# Fitting a nanobody to yippee-like protein At4g27745

A tyrosine on a short helix was the most distinctive residue of this site on protein yippee-like At4g27745, from Streptophytina. Nearby ran a loop of mixed hydrophobic and polar residues.

Target: MAQAIGPRLYSCCNCRNHVGLHDDIISKAFQGRTGRAFLFSHAMNIVVGPKEDRNLLTGLHTVADISCVDCNEPLGWKYERAYETSQKYKEGKFIFEKAKIVKEDW

Starting nanobody: EVQLVESGGGLVQPGRSLTLSCAASGSISDDDVMGWYRQAPGKQRELVAAIIGRLTYYADSVKGRFTISRDNAKNSIYLQMNSLRPEDTALYYCARIATNGDDETYWGQGTQVTVSS

Predicted starting complex, target first:
Amino acid sequence: MAQAIGPRLYSCCNCRNHVGLHDDIISKAFQGRTGRAFLFSHAMNIVVGPKEDRNLLTGLHTVADISCVDCNEPLGWKYERAYETSQKYKEGKFIFEKAKIVKEDW
Amino acid sequence: EVQLVESGGGLVQPGRSLTLSCAASGSISDDDVMGWYRQAPGKQRELVAAIIGRLTYYADSVKGRFTISRDNAKNSIYLQMNSLRPEDTALYYCARIATNGDDETYWGQGTQVTVSS
Repeated sequence: MAQAIGPRLYSCCNCRNHVGLHDDIISKAFQGRTGRAFLFSHAMNIVVGPKEDRNLLTGLHTVADISCVDCNEPLGWKYERAYETSQKYKEGKFIFEKAKIVKEDW
Repeated sequence: EVQLVESGGGLVQPGRSLTLSCAASGSISDDDVMGWYRQAPGKQRELVAAIIGRLTYYADSVKGRFTISRDNAKNSIYLQMNSLRPEDTALYYCARIATNGDDETYWGQGTQVTVSS
């Protein structure tokens, strides 16, 4: 059967645990601490850390760092709240830093 | 630098529909955050709708009535406005909205929408 076509996955760079789906990428035009970052609508197999407020160039946000559930590798952050209306599309969404994720067999 | 030109505004009766168009001079893509703002007399400019990739955002006051869409091949963004109300009267601006890698929002000149019985 041609049932091998599963979702296109991204994995933790350190332990290869599955953390995101290609189809959940909203934008590849973000920036993180280590370079390019991808905004995802969903994340899996991650731990959400403590909330903290950060003054970003686009205004005040509440964010929480995220890490791999299996190996604790830092992967990016979750946007918990955006205080500027123009930035509210980010709320509940996840940043994965490109350097922290790898494509899984695709 | 991106130039944005809005069109499609006008005078309409309550309950009617309008489609606003915004032409961009430079290329736009699914990675760009594009949106529509409006400013009523004596009020601050407010975000009405935004689109990035497949994701859309709407202000509570317009949900279910307005639809934002994008045609990247035409470098254009649209706002379909249905069931218009007098409180929708405003100058409507197309915008390329700042992101964390781009700290400037670019605005068009605006197109007037007037909803009056």

All structures and effects described here were computed predictions, unverified by experiment. Residues are numbered sequentially along each chain, without an antibody numbering scheme.

## Mutant 1

The binder's CDR3 received arginine in place of Ala98, isoleucine in place of Thr99 and glycine in place of Asn100. The starting design had no reliable pose from which to read contacts. Taken together, the changes appeared to disfavor predicted binding and were dropped. The mutant also lacked a dependable pose, so contacts could not explain why.

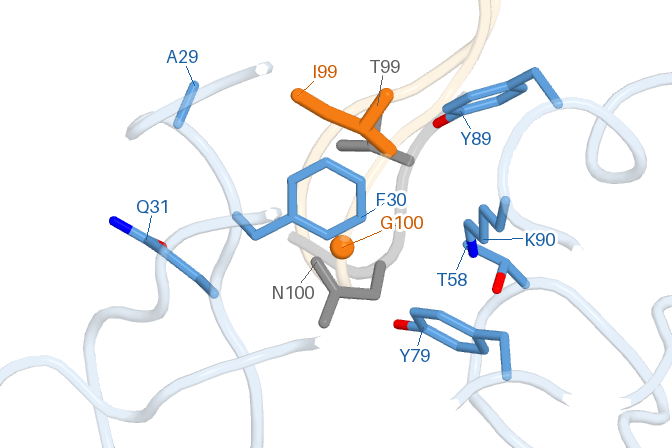
Glycine in place of Asn100 and isoleucine in place of Thr99 (old side chains gray, new orange), with target Ala29, Phe30 and Gln31 in blue. Each close-up shows one of several predicted models, with close polar atoms joined by dashes; only those that persist from model to model count as bonds in the text.

## Mutant 2

The starting design, its contacts unknown, received tyrosine in place of Asp32 (CDR1), plus isoleucine in place of Thr99 and asparagine in place of Asp102 (CDR3). The prediction classed this mutant as affinity-enhancing, and it became the running best.

A defined pose emerged, with Ile99 against target Ala29 and Phe30, while Tyr32 and Asn102 made no lasting contact. Isoleucine plausibly suited that hydrophobic patch, but no change was isolated.

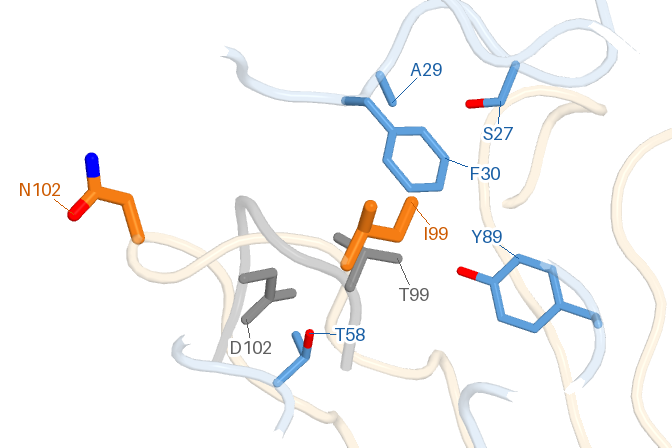
Isoleucine in place of Thr99 and asparagine in place of Asp102, with target Ala29 and Phe30.

## Mutant 3

This mutant carried glutamate in place of Asp31 (CDR1), glutamate in place of Gly53 (CDR2) and leucine in place of Ala98. Asp31 had packed against and hydrogen-bonded to target Ser27 and Lys28, Gly53 had grazed target Ile26, and Ala98's backbone had bonded to target Gln87.

The computed result was a large loss in affinity, with no convincing pose. Larger side chains may have crowded these close contacts, though the blame could not be divided.

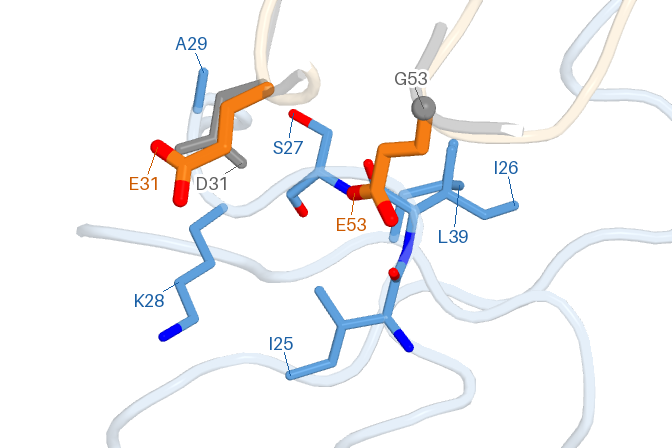
Glutamate in place of both Asp31 and Gly53, laid onto the earlier pose, with target Ile26, Ser27 and Lys28.

## Mutant 4

Aspartate went in place of Asn100, which had touched target Phe30 and Gln31 and bonded to the backbones of Ala29 and Gln31. Judged against the running best, it conferred about the same predicted binding and was not kept.

Asp100 retained Phe30, bonded backbone to backbone with Gln31, and gained hydrogen bonds to target Thr58 and Tyr79 and a salt bridge to Lys90. Meanwhile binder Leu55 lost target Tyr89 and Lys93, and binder Tyr57 lost Lys88, perhaps offsetting the gains.

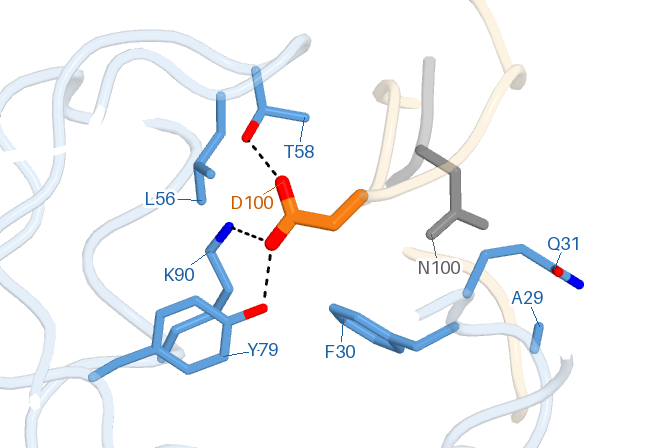
Aspartate in place of Asn100, with target Phe30, Thr58, Tyr79 and Lys90.

## Mutant 5

The changes were glutamate in place of Asp30, leucine in place of Asp31 and valine in place of Ile52. On the target, Asp30 had brushed Ile26, Asp31 had engaged Ser27 and Lys28, and CDR2's Ile52 had spanned Ile26, Ser27 and Tyr89.

With these, the binder was predicted to hold the target far less firmly, and its pose became uncertain. Shortening Ile52 or losing Asp31's polar side chain could have been responsible.

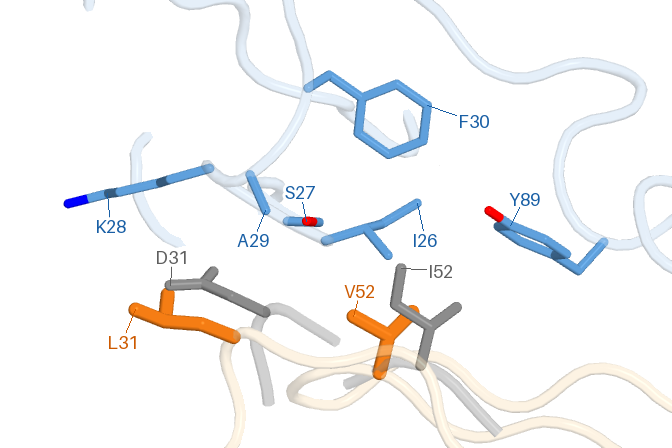
Leucine in place of Asp31 and valine in place of Ile52, with target Ile26, Ser27 and Tyr89.

## Mutant 6

CDR2 took arginine in place of Tyr57, which had rested on Thr85 and Lys88 of the target helix. In modelled binding, the advantage went to the running best by a wide margin. No reliable pose remained, possibly because a flexible positive side chain suited the neighborhood of Lys88 less than an aromatic ring did.

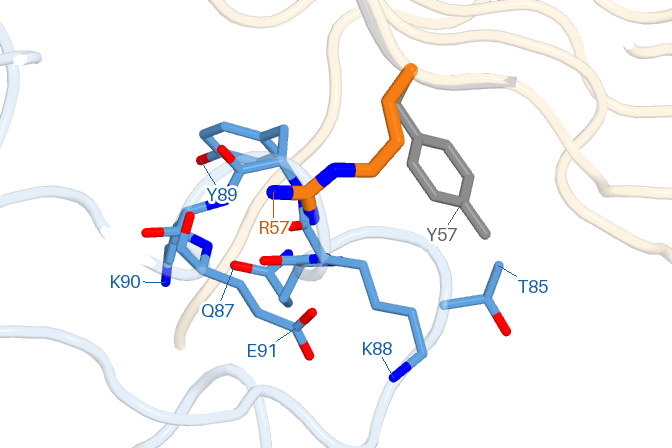
Arginine in place of Tyr57, laid onto the earlier pose, with target Thr85 and Lys88.

## Mutant 7

CDR1 took leucine in place of Val33, which had packed against target Tyr89. On its own, this change appeared to favor predicted binding strongly, and it was carried forward.

Leu33 touched the same tyrosine, while binder Leu55 lost target Tyr89 and Lys93, and binder Tyr57 lost Lys88. The longer side chain may have fitted the ring more snugly, but the contacts alone did not explain the gain.

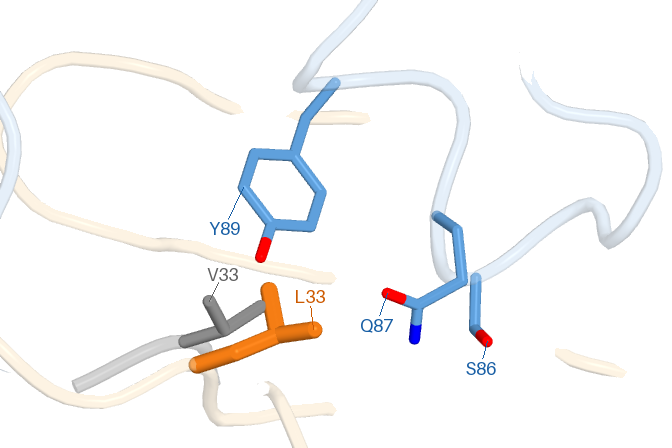
Leucine in place of Val33, with target Ser86, Gln87 and Tyr89.

## Mutant 8

Asparagine went in place of Ala98, whose backbone had bonded to target Gln87. The mutant was classed as roughly affinity-neutral in the prediction and set aside. The bond persisted, presumably because it needed no particular side chain, and binder Leu55 regained target Lys93.

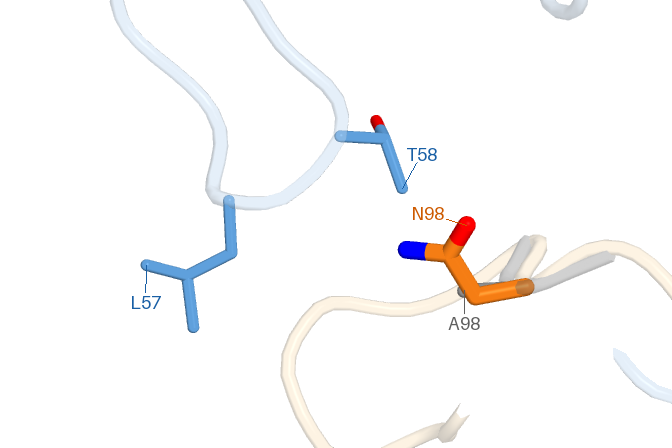
Asparagine in place of Ala98, with target Leu57 and Thr58.

## Mutant 9

Glutamine went in place of Asp31, the partner of target Ser27 and Lys28. The modelled result was a loss in affinity. Gln31 preserved the hydrogen bonds, and binder Leu55 regained target Lys93, but the packing against Lys28 disappeared. Losing that contact, along with a negative charge near the lysine, was the likely cost.

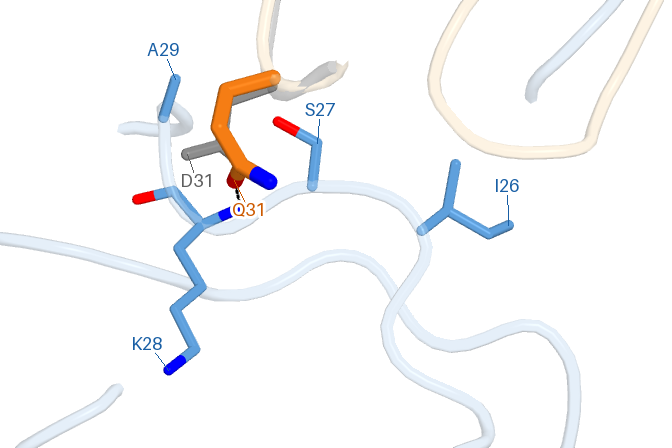
Glutamine in place of Asp31, with target Ser27 and Lys28.

## Mutant 10

This mutant combined tryptophan in place of Asp31, phenylalanine in place of Gly53 and serine in place of Asn102. Asp31 had engaged target Ser27 and Lys28, Gly53 had skimmed Ile26, and Asn102 had lacked a steady partner. Against the running best, the set conferred improved predicted binding and was kept.

Trp31 lay along target Ile25 through Lys28, Phe53 met Ile26, and Ser102 reached Gln31. Ile99's backbone gained a bond to target Lys90. Binder Ile52 lost target Ser27, and binder Arg54 and Asn100 lost bonds to the target backbone at Asp23 and Ala29, respectively. Broader coverage of the loop probably outweighed those losses.

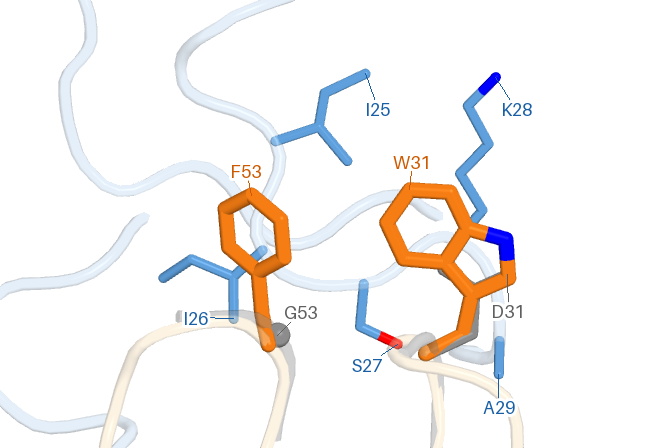
Tryptophan in place of Asp31 and phenylalanine in place of Gly53, with target Ile25 through Ala29.

## Mutant 11

Glutamine went in place of Phe53, which had leaned on target Ile26. The binder was expected to hold the target about as firmly, and phenylalanine stayed. Gln53 still touched Ile26 and added a bond to the backbone of target Ile25, suggesting that a ring was optional here.

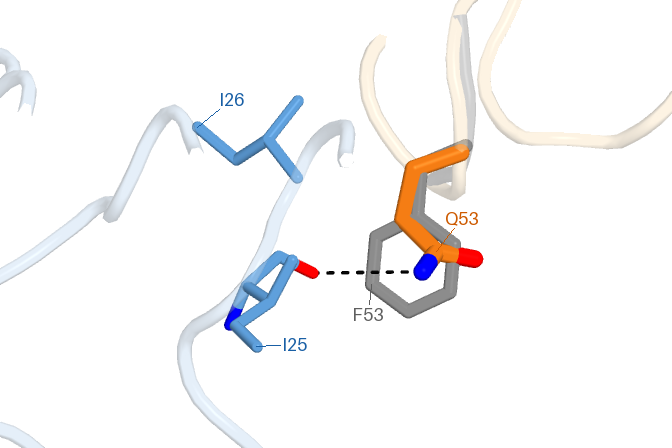
Glutamine in place of Phe53, with target Ile25 and Ile26.

## Mutant 12

The binder received isoleucine in place of Leu55, tryptophan in place of Tyr57 and aspartate in place of Gly101. The old residues had touched target Ile26, Thr85 and, faintly, Leu57, respectively. In predicted binding, the advantage lay with the running best.

Ile55 and Trp57 kept those partners, while Asp101 packed against target Leu56 and Leu57 and bonded to the latter's backbone. The contacts gave no clear explanation, though placing a charge against leucines may have been costly.

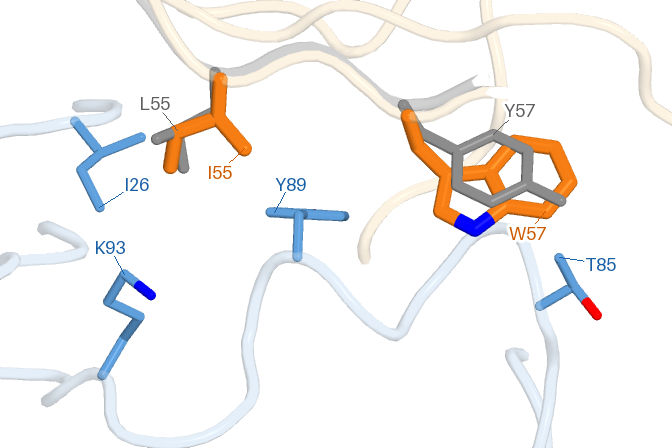
Isoleucine in place of Leu55 and tryptophan in place of Tyr57, with target Ile26 and Thr85.

## Mutant 13

CDR1 received serine in place of Asp30, aspartate in place of Trp31 and valine in place of Leu33. On the target, these had respectively grazed Ile26, covered Ile25 through Lys28 and touched Tyr89. Together, the changes appeared to disfavor predicted binding heavily.

Ser30 and Val33 kept the same partners, but Asp31 did not reach Ile25 or Ile26, and binder Ile99 lost its bond to target Lys90. Smaller side chains at both 31 and 33 probably loosened the fit.

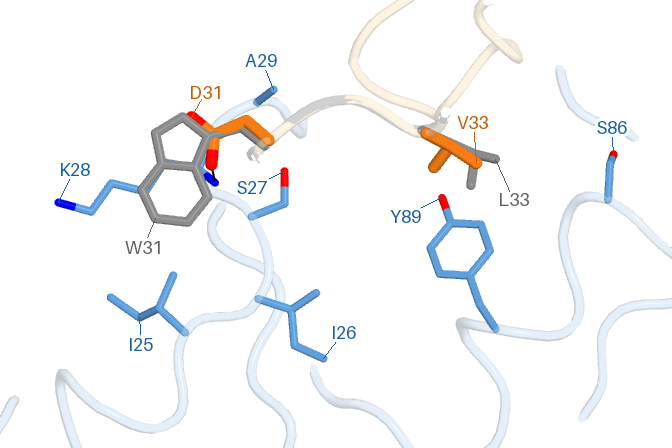
Aspartate in place of Trp31 and valine in place of Leu33, with target Ile25, Ile26 and Tyr89.

## Mutant 14

Leucine went in place of Asn100, which had contacted target Phe30 and Gln31 and bonded to the latter's backbone. The computed classification was strongly affinity-reducing, and no trustworthy pose remained. Since aspartate had been tolerated earlier, the position probably needed a side chain capable of hydrogen bonding.

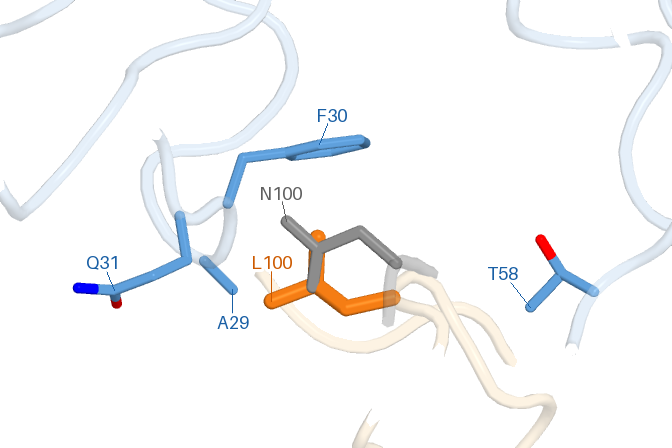
Leucine in place of Asn100, with target Phe30 and Gln31.

## Mutant 15

Phenylalanine went in place of Ser102, which had touched target Gln31. The prediction showed essentially no change in affinity, so serine stayed. Phe102 reached target Gly32 as well, but this position was perhaps too peripheral for extra bulk to matter.

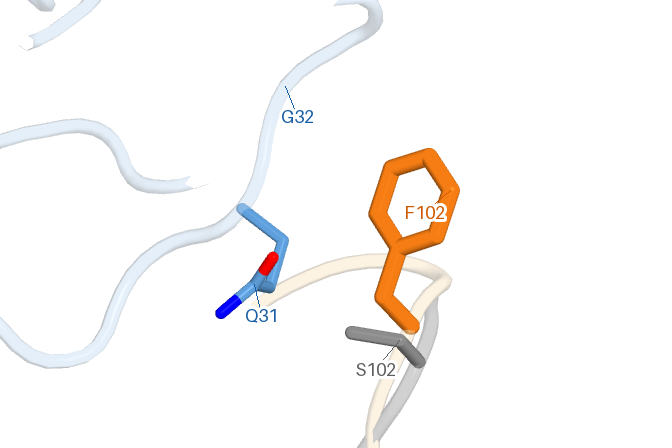
Phenylalanine in place of Ser102, with target Gln31 and Gly32.

## Mutant 16

Leucine went in place of Trp31, which had stretched across target Ile25 through Lys28. Compared with the running best, it conferred greatly diminished predicted binding, with no settled pose. Hydrophobicity alone was apparently insufficient, as leucine offered neither tryptophan's broad face nor aspartate's polar interactions.

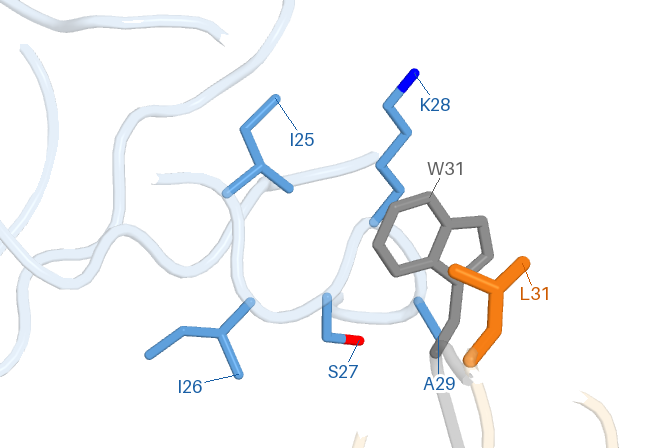
Leucine in place of Trp31, with target Ile25 through Ala29.

## What the predictions favored

Mutant 10 was the best overall, with far better predicted binding than the start. It carried Tyr32 and Ile99 from mutant 2, Leu33 from mutant 7, and its own Trp31, Phe53 and Ser102.

Final nanobody: EVQLVESGGGLVQPGRSLTLSCAASGSISDWYLMGWYRQAPGKQRELVAAIIFRLTYYADSVKGRFTISRDNAKNSIYLQMNSLRPEDTALYYCARIAINGSDETYWGQGTQVTVSS

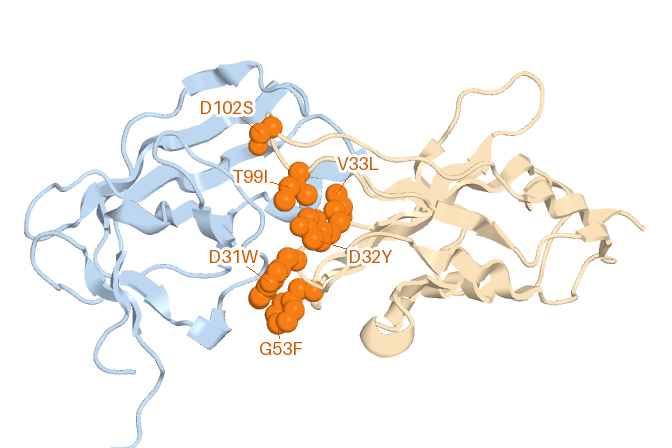
The final complex, with the target pale blue, the binder pale orange and side chains that differ from the start as orange spheres.

The predictions favored a binder covering both the target's loop and its helix. At the helix, that meant leucine over valine at binder position 33 against target Tyr89, the clearest isolated gain, and tyrosine at 57 against target Thr85. Binder Leu47 and Ile97 added packing on target Ser86, and Ile52 bridged helix and loop.

Along the loop, the favored design had a broad tryptophan at binder position 31, a hydrophobic isoleucine at 99 and a small hydrogen-bonding residue, asparagine, at 100. Position 53 tolerated glutamine, 98 asparagine and 102 phenylalanine. The predictions argued against leucine or glutamine at 31, arginine at 57 and leucine at 100.